Side-chain replacements in an antibody Fv designed against a YceI-like protein

The target is a lipid/polyisoprenoid-binding YceI-like domain-containing protein from a Gammaproteobacteria bacterium.

Target sequence: MKNIDGIYKVDMLGPFGWEHFSPAFIHDGEYRSASAEHFTHGTYAAEDHGFQMEGNLTQHADHRLLFGRKDIKELPIKFIGRIDDDVIDGEARVTDGSRHSLRFRLNRLPSLN

Starting Fv, with heavy (HC) and light (LC) chains each numbered sequentially: VH: QVQLVQSGAEVKKPGSSVKVSCKASGGSFNDYATSWVRQAPGQGLEWMGWILPSIDETHYAQKFQGRVTITADESTSTAYMELSSLRSEDTAVYYCARVDGGFSYWGQGTLVTVSS VL: DIQMTQSPSSLSASVGDRVTITCRASQGTSNKFNWYQQKPGKAPKLLIYDASKLQSGVPSRFSGSGSGTDFTLTISSLQPEDFATYYCQQLSGGTATFGQGTKVEIK

Modelled complex:
Amino acid sequence: MKNIDGIYKVDMLGPFGWEHFSPAFIHDGEYRSASAEHFTHGTYAAEDHGFQMEGNLTQHADHRLLFGRKDIKELPIKFIGRIDDDVIDGEARVTDGSRHSLRFRLNRLPSLN
Amino acid sequence: QVQLVQSGAEVKKPGSSVKVSCKASGGSFNDYATSWVRQAPGQGLEWMGWILPSIDETHYAQKFQGRVTITADESTSTAYMELSSLRSEDTAVYYCARVDGGFSYWGQGTLVTVSS
Amino acid sequence: DIQMTQSPSSLSASVGDRVTITCRASQGTSNKFNWYQQKPGKAPKLLIYDASKLQSGVPSRFSGSGSGTDFTLTISSLQPEDFATYYCQQLSGGTATFGQGTKVEIK
């Protein structure tokens, strides 16, 4: 089992292709990502080559929310993906019944050592 | 391989509407935006709008706001563009394109002629 | 909406010439600039995306450069099949904007 802890560049597939979202920190069962507008906190599991994360995207400043959702402060999300070396690739889904989703890609950044 | 096949040419009268279809094959229809672009005879390319089915979101160029409606049918992997209140200057070839970094895959184009 | 100014509007060149086409955006917000080739009666074909990345299947004589508001398409050695109209495009703020086109004619 490969340890996937690290700092990741997060990309989401938007209407004009892959766009940088915000860095994410994966450590000891926790997934954390923050930007000037949004904060995501969740827990993840990784087995073999599968990756799953469940968490909440919270808007902490006025901004357009991802996933085509507007006027919502918190949005429950789930990532389901596949781990291939330093890349985790899959689908980020809103889990409030809307079925809205985006493709995501997590690219592991170099160690600070 | 991604392929986009559009509906056939149409001749329309001023004031009517036209709806052009764009059927995608090769998978991943819901994950990528489909854009619509038109080109009047002898003129350049003009972007009209896009739809991204995975988040049920559309966006239109300001010039066409209020006259264009872009929709998608996920079960048939087909996007549609409807342009209403047609005028003679709407005579053009209408293209659909899949967006993946750039407009990577294009339909063959649909000629719409607006004449009395 | 962003305005795109493409130069020149047309040019004539010989096979083997180096051809340069420029595109200026009214404002710069990203390097999401693309270049397209269009031959008469055909749909446009993507050549360059994200300012400088060569689309798969496009010959290496095509290259893109630039940043901010000024972008350039270069054909290092013009070939007979490169007779076409070329369009730049910026993707910004949920919108796409094309330049007016540059017609390249072979002498």

All structures and effects on binding are computed rather than measured, and reflect how a predictive model judges the interface.

The first variant combines HC V99S and HC D100E, and predicted binding is improved. Serine keeps the contact that valine makes with target F16, and HC F103 now reaches the same ring. Neither acid at HC 100 has a steady target partner. The smaller serine may let the loop settle around F16, although the replacements are not tested separately. This variant becomes the working design.

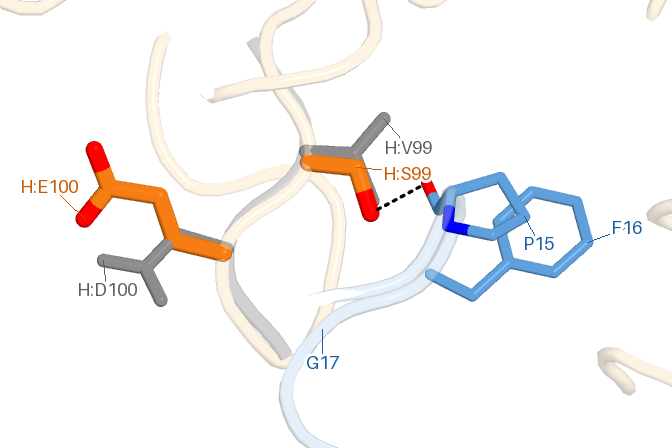
HC V99S and HC D100E with target P15, F16 and G17, showing old side chains in gray, new ones in orange and target residues in blue. In every panel, a dashed line is a polar contact in that particular model; only those that persist from model to model count as bonds in the text.

With HC L52K, S54G and S99G, the modelled interaction gets weaker. Lysine keeps leucine's contact with target P15, adds G14 and hydrogen bonds to the L13 backbone. However, HC G54 lacks serine's hydrogen bonds to target S101, and HC G99 only grazes target F16. Contacts around HC D31 and Y32 shift, and LC K32 loses its bond to the target W18 backbone. The losses appear to outweigh the gains, and the working design stands.

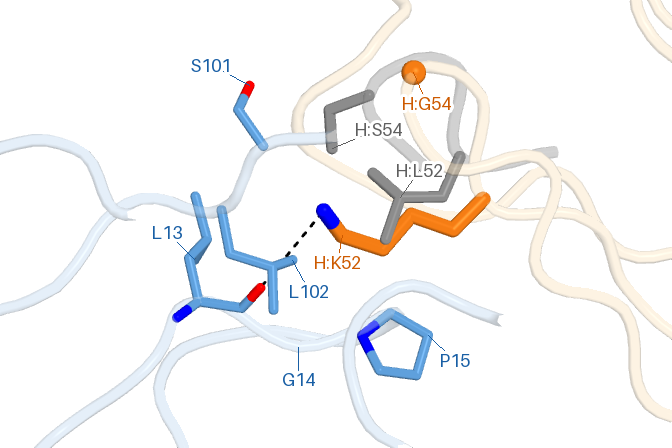
HC L52K and HC S54G with target L13, G14, P15, S101 and L102.

Pairing HC I55E with LC A96L makes the Fv far less likely to bind, by the model. In the working design, HC I55 rests against target F67 and L102, and LC A96 against target F16. The variant cannot be placed reliably, so its contacts are unknown. A charge in a hydrophobic patch and crowding near F16 are both plausible causes. Neither replacement is kept.

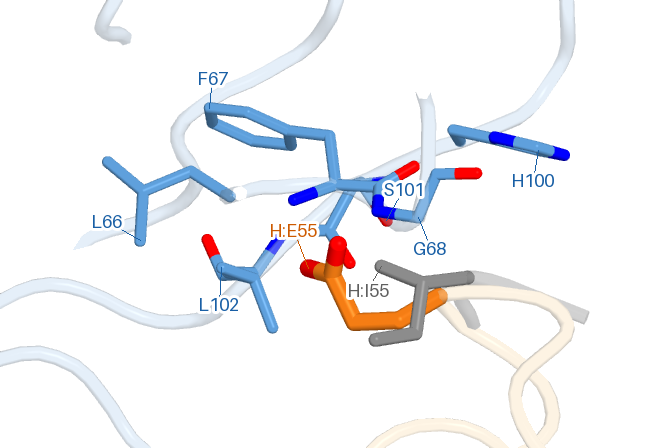
HC I55E, overlaid on the working design's pose, with target L66, F67, G68, H100, S101 and L102.

HC S99D alone lowers predicted affinity. Aspartate still touches target F16, and LC K32 gains a hydrogen bond to that residue's backbone, but HC F103 loses contact with it. A carboxylate is probably costly to shield from water beside an aromatic ring, so serine stays.

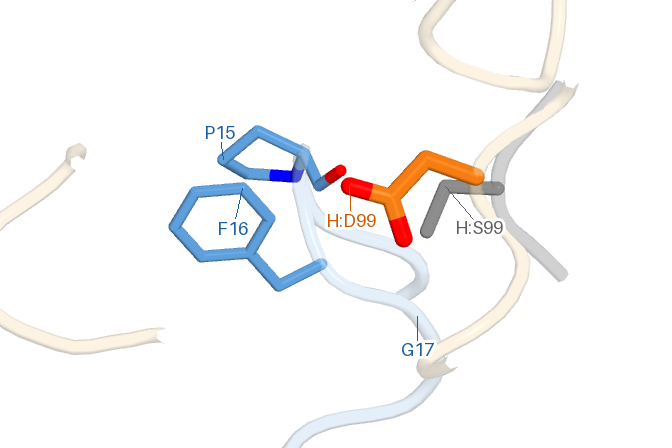
HC S99D with target P15, F16 and G17.

HC G101Y gives a higher predicted affinity. Glycine only brushes target F16 and G17, whereas tyrosine lies against target W18 and hydrogen bonds to R105. Backbone hydrogen bonds also form from HC E100 to target W18 and from HC G102 to target F16. The ring seems to add surface while drawing the loop into register with the target backbone. The replacement joins the working design.

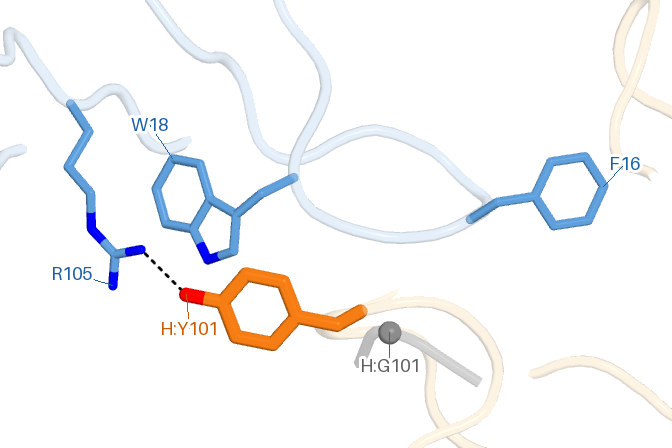
HC G101Y with target F16, W18 and R105.

After HC E57T, predicted binding is essentially unchanged. Threonine fits against target G68, which glutamate scarcely reaches, while LC K32 loses its hydrogen bond to the target W18 backbone. These changes may offset one another, and the working design retains glutamate.

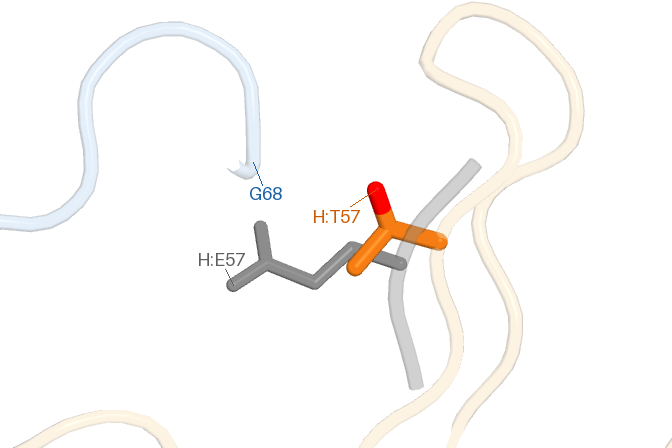
HC E57T with target G68.

The next variant carries HC S54Y and Y101K, and its modelled interaction is much weaker. HC Y54 makes only glancing contact with target S101 and R103, in place of serine's hydrogen bonds to S101. HC K101 finds no lasting partner, giving up target W18 and R105, whose positive charge may repel it. HC D31 also leaves target R103, and HC I55 moves from target F67 toward S101. With separate anchors disturbed, neither replacement can be blamed alone, and both are discarded.

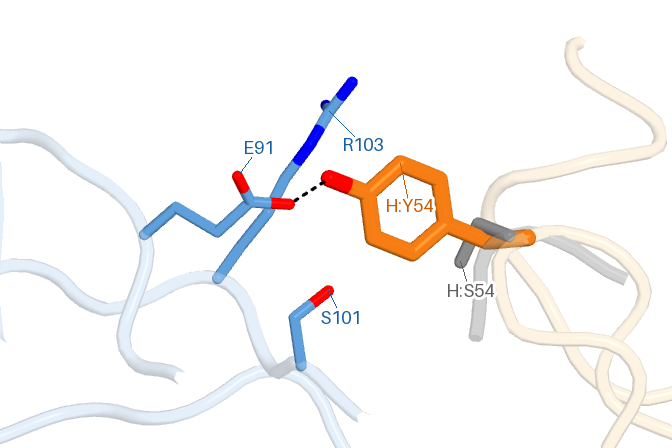
HC S54Y with target E91, S101 and R103, with the earlier binder overlaid on the new pose.

Introducing HC S99L sharply reduces predicted binding. In the current working design, serine both touches target F16 and hydrogen bonds to the P15 backbone. Leucine keeps the F16 contact but cannot supply the bond, and the backbone link between HC G102 and target F16 disappears. Despite its aromatic neighbor, this position apparently has little room for a large hydrophobic group. Serine is retained.

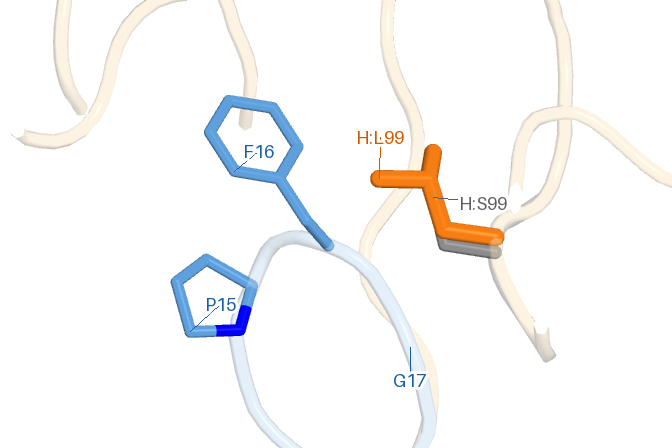
HC S99L with target P15, F16 and G17.

When HC D31N, Y32V and S54E are combined, predicted affinity is far lower. The original residues contact target R103, L13 and S101, respectively, but the model finds no dependable arrangement for the variant. Any benefit from removing the charge of HC D31 near target E91 is therefore hidden, and the cause of the decline cannot be assigned. The working design is left as it is.

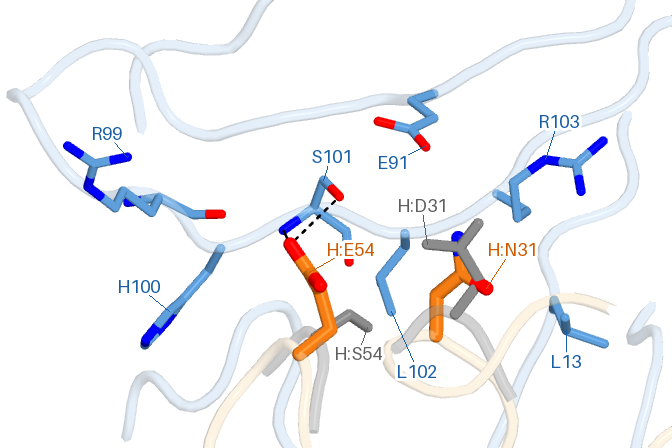
HC S54E and HC D31N with target L13, E91 and R99 through R103.

LC K32R, S92N and G94D together make the Fv more likely to bind, by the model. Arginine preserves lysine's hydrogen bond to the target W18 backbone, also bonds to the F16 backbone and forms a salt bridge with E19. LC D94 makes a salt bridge with target R64, whereas glycine merely skims target F16. LC 92 has no steady contact before or after. The new charge pairs are a likely explanation, though their separate contributions are unknown. All three replacements enter the working design.

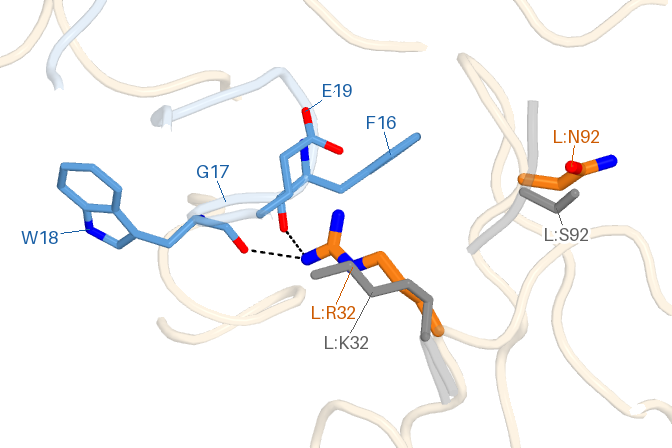
LC K32R and LC S92N with target F16, G17, W18 and E19.

A variant with HC S54N, LC R32S and LC A96V has reduced predicted binding. Asparagine maintains the backbone pairing with target S101 but lacks serine's additional hydrogen bond. LC S32 no longer reaches target F16, W18 or E19. Valine, like alanine, touches target F16, yet HC W47 and HC G102 lose their hold on that residue. The missing polar contacts probably contribute, and the variant is set aside.

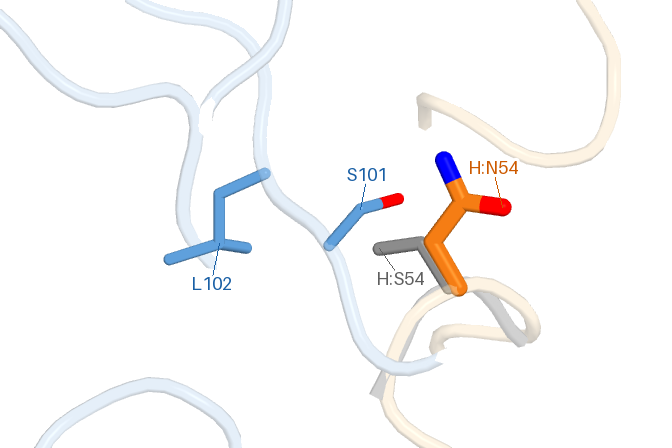
HC S54N with target S101 and L102.

With HC Y32F, HC L52G and LC R32K, the modelled interaction gets much weaker. Phenylalanine preserves the contact with target L13, but glycine removes most of leucine's cover over target G14 and P15. Lysine only brushes target W18 and E19, without arginine's bonds. HC S54 also loses its hydrogen bonds to target S101, suggesting that the loop shifts without HC L52. A new salt bridge from HC D31 to target R103 does not compensate, and none of the replacements is adopted.

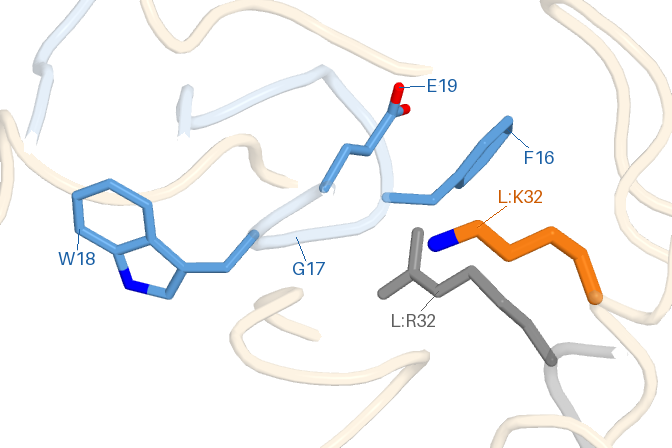
LC R32K with target F16, G17, W18 and E19.

For HC S99T, HC Y101F and LC L91M, predicted affinity is lower. Side-chain packing survives, with threonine and methionine against target F16 and phenylalanine against target W18. What disappears is hydrogen bonding, from HC 99 to target P15, HC 101 to target R105 and HC G102 to target F16. Phenylalanine lacks the necessary hydroxyl, and threonine's extra methyl may misorient its own. The working design is retained.

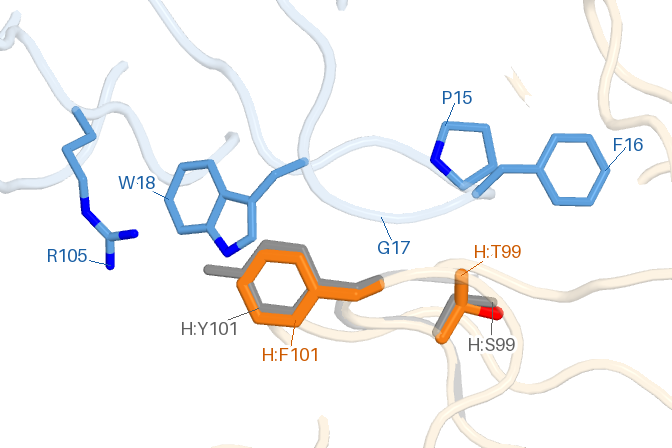
HC S99T and HC Y101F with target P15, F16, G17, W18 and R105.

HC W50T, S99M and G102Y yield a variant that is far less likely to bind, by the model. Threonine still meets target P15 and F16, though it offers less surface than tryptophan. Methionine trades serine's contacts with those residues for a faint touch on target G17. HC Y102 loses glycine's backbone bond to target F16 without gaining a partner, and HC Y101 no longer bonds to target R105. Added bulk plausibly distorts the loop, and the variant is dropped.

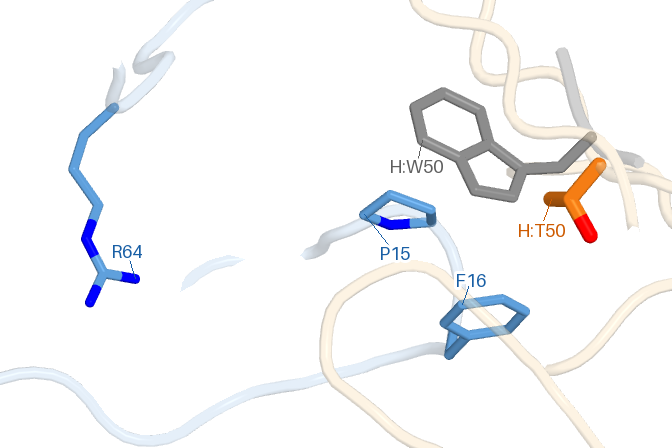
HC W50T with target P15, F16 and R64.

Combining HC Y32V with HC A33L greatly reduces predicted binding. Tyrosine and alanine sit against target L13 and P15, respectively, whereas the variant's position is too uncertain to read contacts from. Valine may fall short of L13, or leucine may crowd P15. Neither is carried forward.

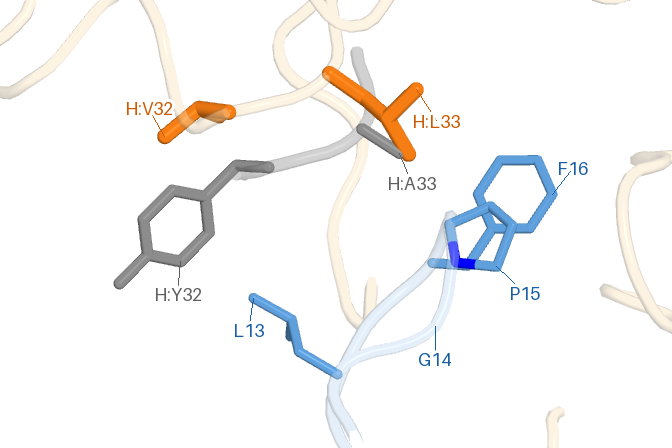
HC A33L and HC Y32V with target L13, G14, P15 and F16.

The best design overall carries HC V99S, D100E and G101Y with LC K32R, S92N and G94D. Its predicted binding is much improved over the starting Fv, and its interface is modelled with confidence.

Final sequence: VH: QVQLVQSGAEVKKPGSSVKVSCKASGGSFNDYATSWVRQAPGQGLEWMGWILPSIDETHYAQKFQGRVTITADESTSTAYMELSSLRSEDTAVYYCARSEYGFSYWGQGTLVTVSS VL: DIQMTQSPSSLSASVGDRVTITCRASQGTSNRFNWYQQKPGKAPKLLIYDASKLQSGVPSRFSGSGSGTDFTLTISSLQPEDFATYYCQQLNGDTATFGQGTKVEIK

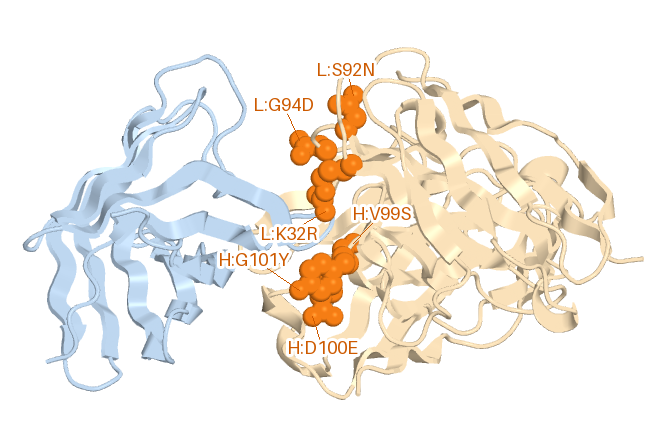
The final complex, with the target in pale blue, the binder in pale orange and side chains that differ from the start as orange spheres.

The predictions favor a binder that encloses target P15 and F16 and hydrogen bonds to the backbone from P15 to W18. The enclosure combines large hydrophobic residues (HC W47, W50, L52 and F103, and LC L91) with small ones (HC A33 and LC A96). Single replacements give the firmest guidance: HC 99 prefers a small, neutral serine to aspartate or leucine, and HC 101 benefits from a tyrosine that reaches target W18 and R105.

Evidence for the surrounding positions comes from combined replacements and is less certain. It favors an aromatic HC 32 against target L13, serine at HC 54 bonded to target S101, and a hydrophobic HC 55 against target F67 and L102. It also supports complementary charges, with arginine at LC 32 facing target E19 and aspartate at LC 94 facing target R64. The model argues against bulk at HC 33, 99 and 102, charge at HC 55 and 99, and replacements that preserve packing at the expense of hydrogen bonds.